Scientist: The target is thiamine biosynthesis protein ThiI from Gammaproteobacteria, possibly a single domain of it: MKQKDNYITQQLEVIRSFGINDVILDIRTPDEQEESPLLLKNIVMQHLPFYKLSSHFATLDQSKCYLLYCTNGVMSRLQVLYLREQGFNNVKTYYIYD

The starting nanobody, numbered sequentially along its chain, is: QVQLVESGGGLVQAGGSLRLSCAASGYTSSILVYGWFRQAPGKEREGVAAMQWDNGITLYADSVKGRFTISRDKGKNTVYLQMDSLKPEDTATYYCAAYYLKSSDDASKQWGQGTQVTVSS

All structures and effects here are computed rather than measured, and rest on how a structure prediction model rates the interface.

What do S103->T and D106->R in the binder's CDR3 do?

Colleague: They are expected to enhance affinity, and become the reference for the next step. The model cannot place the starting binder reliably, but now R106 lies against target P30 and forms salt bridges with D31 and E34. T103 makes no lasting contact. Reversing a negative charge beside an acidic patch is a plausible cause, though the changes are not tested separately.

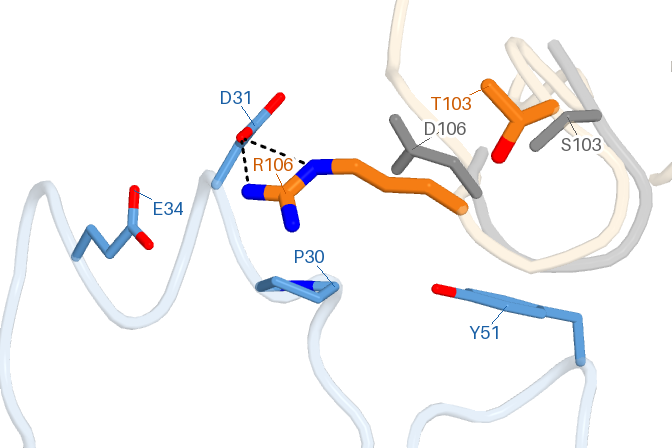
D106->R and S103->T near target P30, D31, E34 and Y51, with old side chains gray, new ones orange and target residues blue. In every panel, a dashed line is a polar contact in that particular model; the description keeps to bonds found in a majority of the models.

Scientist: What about V33->E in CDR1 with I57->E in CDR2?

Colleague: The predicted effect is negative, so the reference stays. Binder V33 rests on target M75 and L78, and binder I57 on target Y82. With the glutamates, the model finds no convincing arrangement, probably because burying charges against this hydrophobic surface is costly.

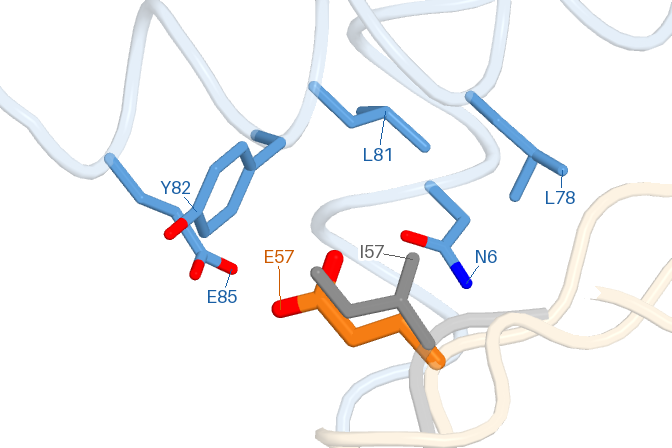
I57->E, laid onto the earlier pose, beside target L78, L81, Y82 and E85.

Scientist: And I57->L together with Y99->W in CDR3?

Colleague: This design is more likely to bind, by the model, and both changes are kept. L57 reaches target L78 and L81 as well as Y82. W99 holds on to target F50 and M75, giving up the tyrosine's contact with T29 and hydrogen bond to E32. Elsewhere, binder K102 gains a salt bridge to target D31. Better hydrophobic fit at either site may outweigh the lost bond.

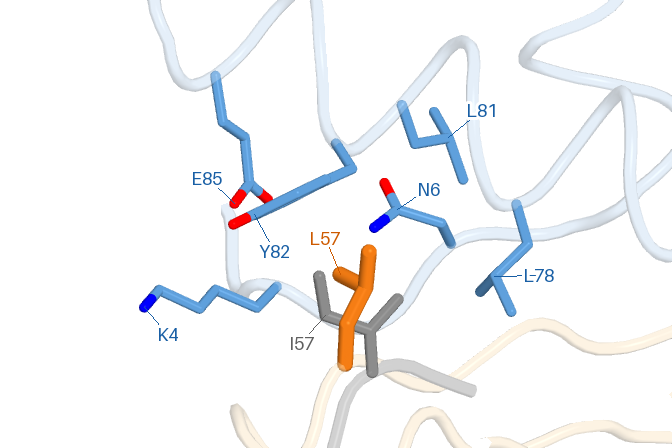
I57->L with target L78, L81, Y82 and E85.

Scientist: How do A50->S in CDR2 and S108->R in CDR3 fare?

Colleague: They are expected to reduce affinity sharply and are dropped. Binder position 50 goes from grazing target V74 to grazing L78, while R108 turns a faint contact with target D31 into a salt bridge. However, binder L59 leaves target N6 and I8, and binder Y60 loses its backbone hydrogen bond to N6. A new charge pair apparently cannot offset disruption elsewhere.

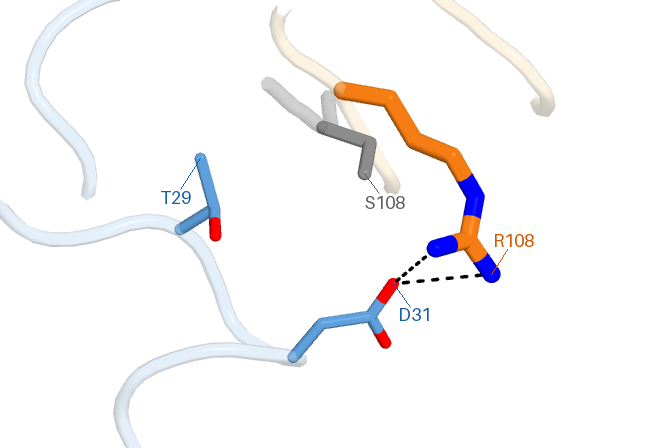
S108->R beside target T29 and D31.

Scientist: What happens with L59->A alone, in CDR2?

Colleague: The predicted effect is positive, making this the reference. The leucine touches target N6, Y7, I8, R77 and L78, whereas alanine keeps only R77 and L78. Binder Y60 loses its backbone bonds to target N6 and I8. In exchange, binder framework residues R45 and G47 gain backbone hydrogen bonds with target N72, and binder V33 reaches target F50. The smaller side chain seems to let the nanobody settle differently.

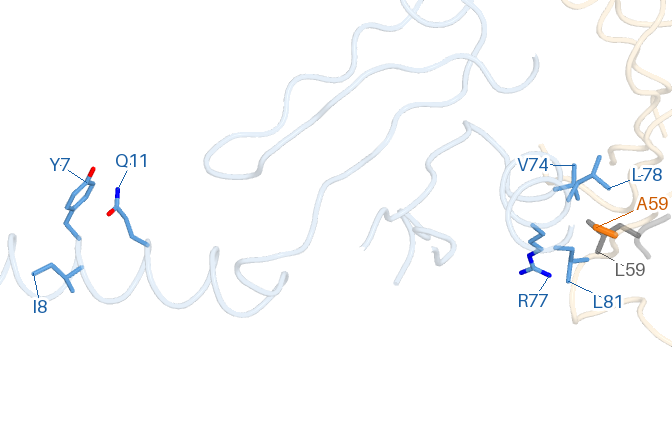
L59->A among target Y7, I8, R77 and L78.

Scientist: Suppose W99->Y and R106->D restore those starting residues?

Colleague: The model makes that design far less likely to bind, so W99 and R106 stay. Y99 still meets target F50 and M75, but D106 loses the arginine's contacts with target P30, D31 and E34 and only brushes Y51. Framework contacts with target V74 and N72 also go. Repulsion from the acidic patch may contribute, as may the smaller ring at 99.

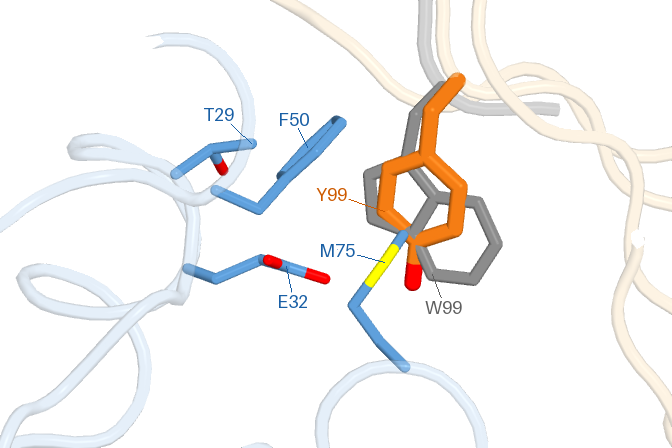
W99->Y with target T29, E32, F50 and M75.

Scientist: What of L32->E in CDR1 and D105->L in CDR3?

Colleague: The predicted effect is strongly negative, and neither is kept. Binder L32 sits against target F50 and Y51, while glutamate hardly reaches F50. Binder position 105 keeps its backbone hydrogen bond to target Y51, but binder S108 loses its bond to target D31. I suspect the charge beside the aromatic rings, although this step does not isolate it.

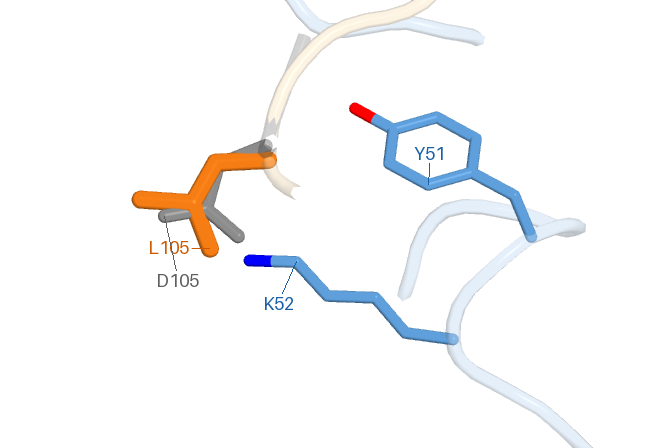
D105->L beside target Y51 and K52.

Scientist: How about T58->W in CDR2 with W99->V?

Colleague: Affinity is expected to fall steeply, so the reference stands. T58 only skims target L78 and L81, and W58 instead lies against target Q3 with a backbone hydrogen bond. V99 keeps target F50 but loses M75. Binder V33 also lets go of target L78, and binder F37 of target N72 and V74. Valine may be too small to fill the tryptophan's space, or W58 may shift the binder.

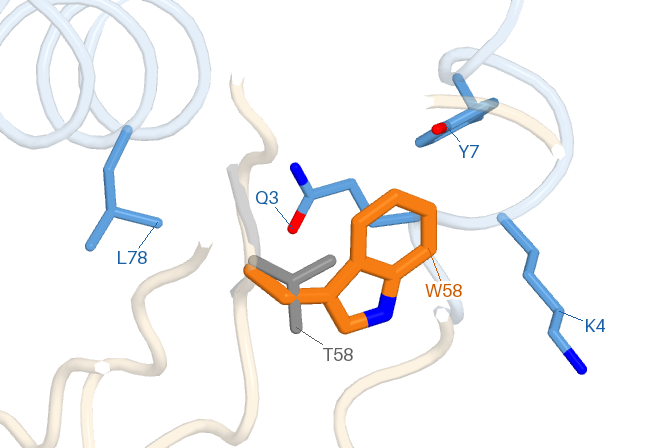
T58->W near target Q3, K4, Y7 and L78, with the old binder laid onto the new pose.

Scientist: And D105->S by itself?

Colleague: Predicted affinity is essentially unchanged, and D105 stays. Both residues make the same backbone hydrogen bond to target Y51, which suggests the aspartate side chain contributes little.

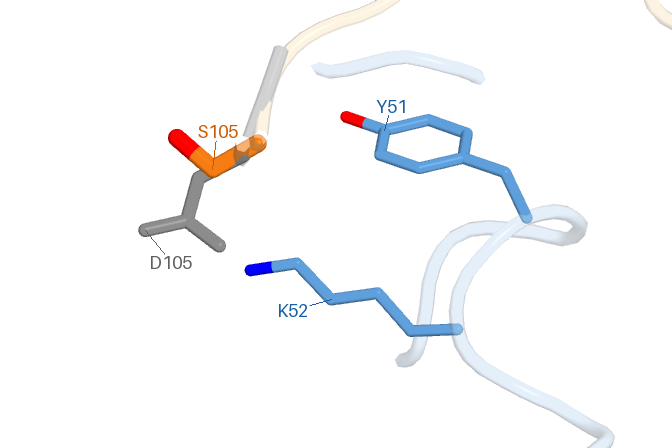
D105->S next to target Y51 and K52.

Scientist: What comes of Q52->T in CDR2 and A107->S in CDR3?

Colleague: Binding becomes much less likely, by the model, and both are discarded. Binder position 52 trades a hydrogen bond to target Q79 for contact with L78. S107 still touches target Y51 but lacks the alanine's backbone hydrogen bond to it. Binder F37 and A50 come off target V74, and binder R45 off target N72. From this step alone, either change could be responsible.

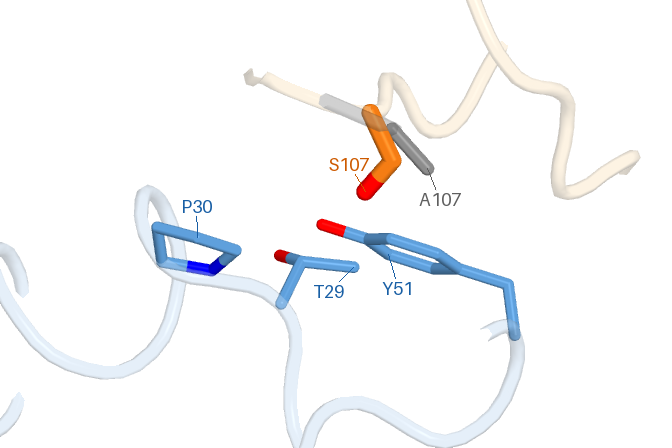
A107->S with target T29, P30 and Y51.

Scientist: What do V33->P and S108->G do?

Colleague: They are expected to reduce affinity and are not carried forward. Proline keeps the valine's contacts with target F50, M75 and L78, while glycine loses the serine's hydrogen bond to target D31. That loss may explain it, but so might backbone effects, since proline restricts a loop and glycine loosens one.

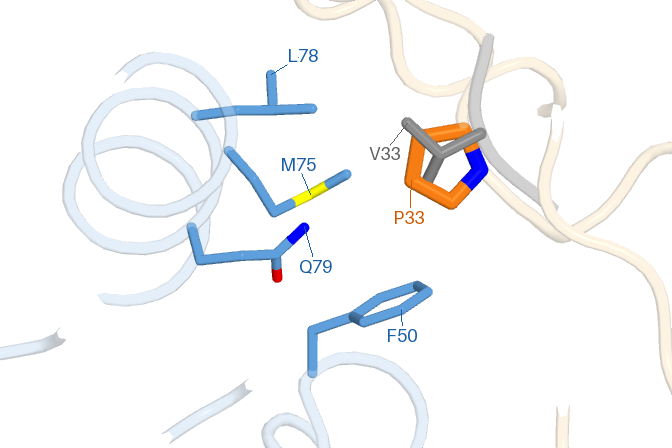
V33->P near target F50, M75, L78 and Q79, with the old binder laid onto the new pose.

Scientist: And A50->F combined with W99->V?

Colleague: The model predicts a large negative effect, leaving the reference in place. Binder F50 reaches target M75 in addition to V74, while V99 again loses M75. Binder D54 gains a hydrogen bond to target Y82, but binder F37 and R45 lose their hold around target N72 and V74. Both steps containing V99 fare badly, which casts suspicion on it without clearing the accompanying changes.

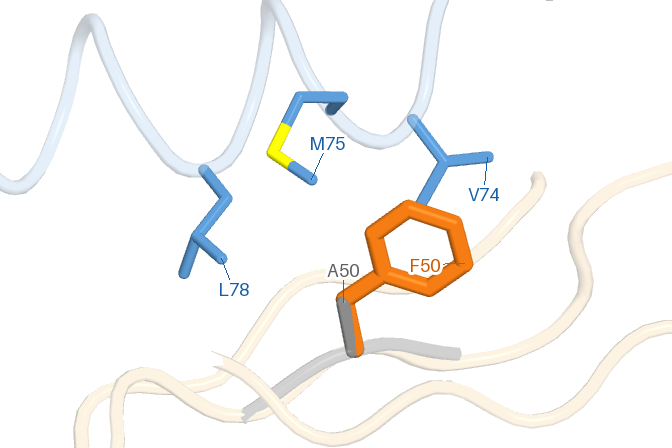
A50->F near target V74, M75 and L78, with the old binder laid onto the new pose.

Scientist: What does A107->S do on its own?

Colleague: It is expected to reduce affinity greatly, so alanine stays. The backbone hydrogen bond to target Y51 disappears again, and binder S108 loses its bond to target D31. The added hydroxyl may not fit without displacing the loop. This change alone could therefore account for the earlier result with Q52->T.

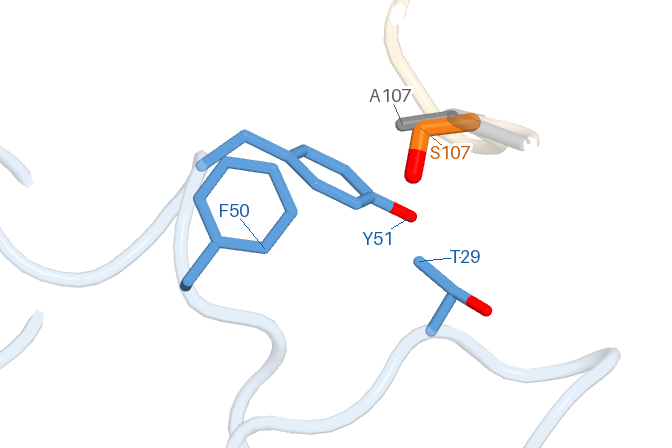
A107->S near target T29, F50 and Y51, with the old binder laid onto the new pose.

Scientist: How do L57->Y and, in CDR3, L101->N turn out?

Colleague: The design is less likely to bind, by the model, and both leucines remain. Y57 keeps target Y82 and adds a hydrogen bond to E85, but abandons L78 and L81. N101 loses the leucine's light touch on target Y51. The new polar bond may be worth less than the hydrophobic contacts given up.

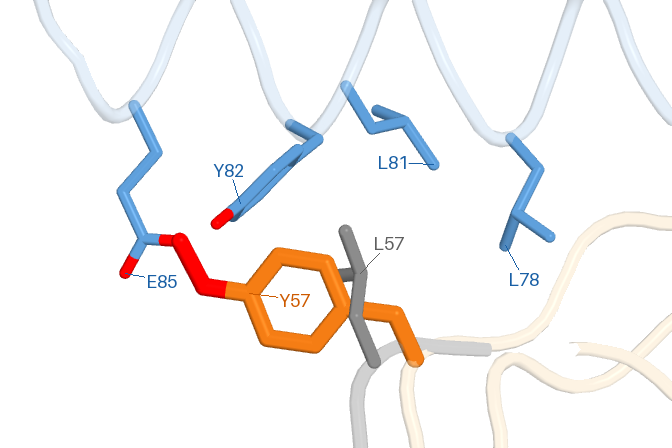
L57->Y beside target L78, L81, Y82 and E85.

Scientist: What about Q52->M with L101->W?

Colleague: The pair is expected to enhance affinity and becomes the reference. M52 exchanges the hydrogen bond to target Q79 for packing against L78 and Y82. W101 rests on target Y51, which leucine scarcely reaches. Binder L32 loses contact with that tyrosine, and binder D105 and A107 lose their backbone bonds to it. Added nonpolar contact plausibly repays those losses, though neither change can take sole credit.

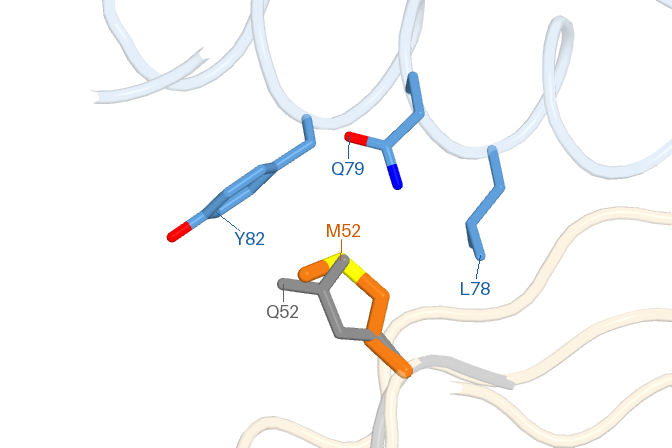
Q52->M near target L78, Q79 and Y82, with the old binder laid onto the new pose.

Scientist: And T58->S with K102->I in CDR3?

Colleague: The predicted effect is neutral, so the reference holds. Serine, like threonine, only grazes target L78 and L81. I102 gives up the salt bridge to target D31, while binder L57 gains contact with target E85. That bridge seems dispensable, perhaps because other binder residues also engage D31.

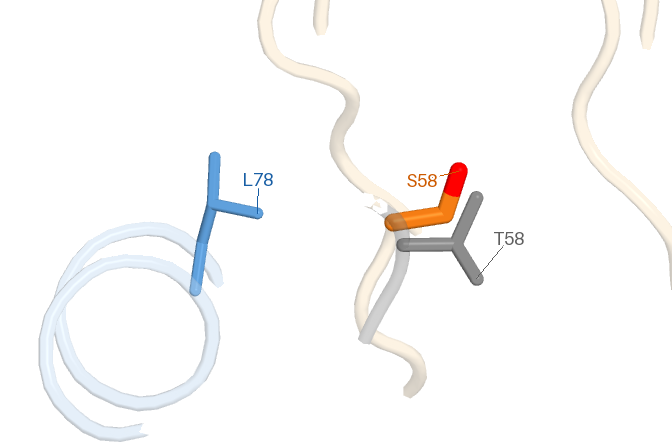
T58->S beside target L78.

Scientist: What follows from D105->N and R106->M?

Colleague: The design is about as likely to bind, by the model, and neither change is adopted. Binder position 105 stays at the fringe of target Y51, now also brushing K52. M106 loses the salt bridge to target D31 but still lies against P30. So a long side chain without negative charge may matter more at 106 than the positive charge itself.

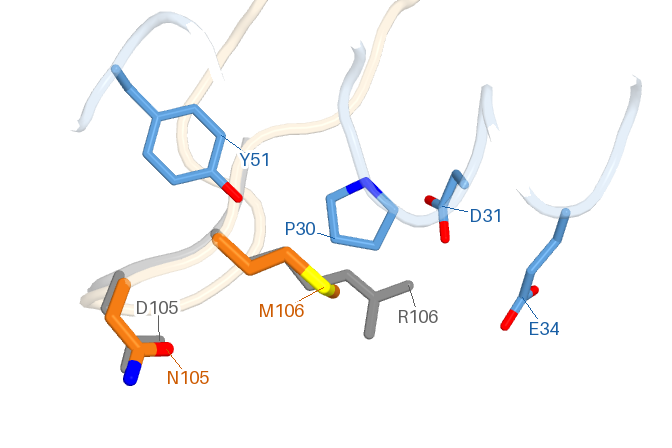
R106->M and D105->N with target P30, D31, E34 and Y51.

Scientist: Which design is best overall?

Colleague: The one carrying Q52->M, I57->L, L59->A, Y99->W, L101->W, S103->T and D106->R. Its interface is confidently modelled, and it is predicted to be far more likely to bind than the start. Its sequence is: QVQLVESGGGLVQAGGSLRLSCAASGYTSSILVYGWFRQAPGKEREGVAAMMWDNGLTAYADSVKGRFTISRDKGKNTVYLQMDSLKPEDTATYYCAAWYWKTSDRASKQWGQGTQVTVSS

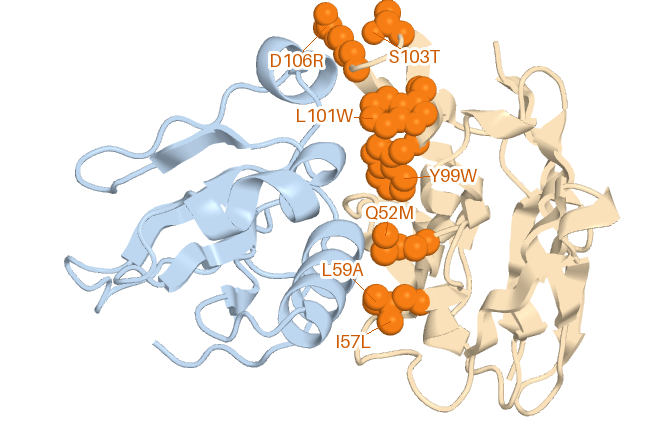
The whole final complex, with the target pale blue, the binder pale orange and side chains that differ from the start as orange spheres.

Scientist: So what does this target want from a binder?

Colleague: The predictions favor hydrophobic side chains along the target helix from V74 to Y82, supplied by binder V33, M52 and L57, with small alanines at 50 and 59. Around target F50 and Y51 they favor binder L32, large aromatics at 99 and 101, and alanine at 107. The binder's framework takes part too, with F37, R45 and G47 gathered at target N72.

For the target's acidic D31 and E32, they favor basic or hydrogen-bonding partners, here binder K102, R106, S108 and K109. The salt bridge from either 102 or 106 can go at little predicted cost, but losing both from this design is untested.

They argue most directly against serine at binder 107 and leucine at 59. Paired changes also suggest avoiding acidic residues at 32, 33, 57 and 106, valine at 99, and new polar contacts that come at the expense of existing packing.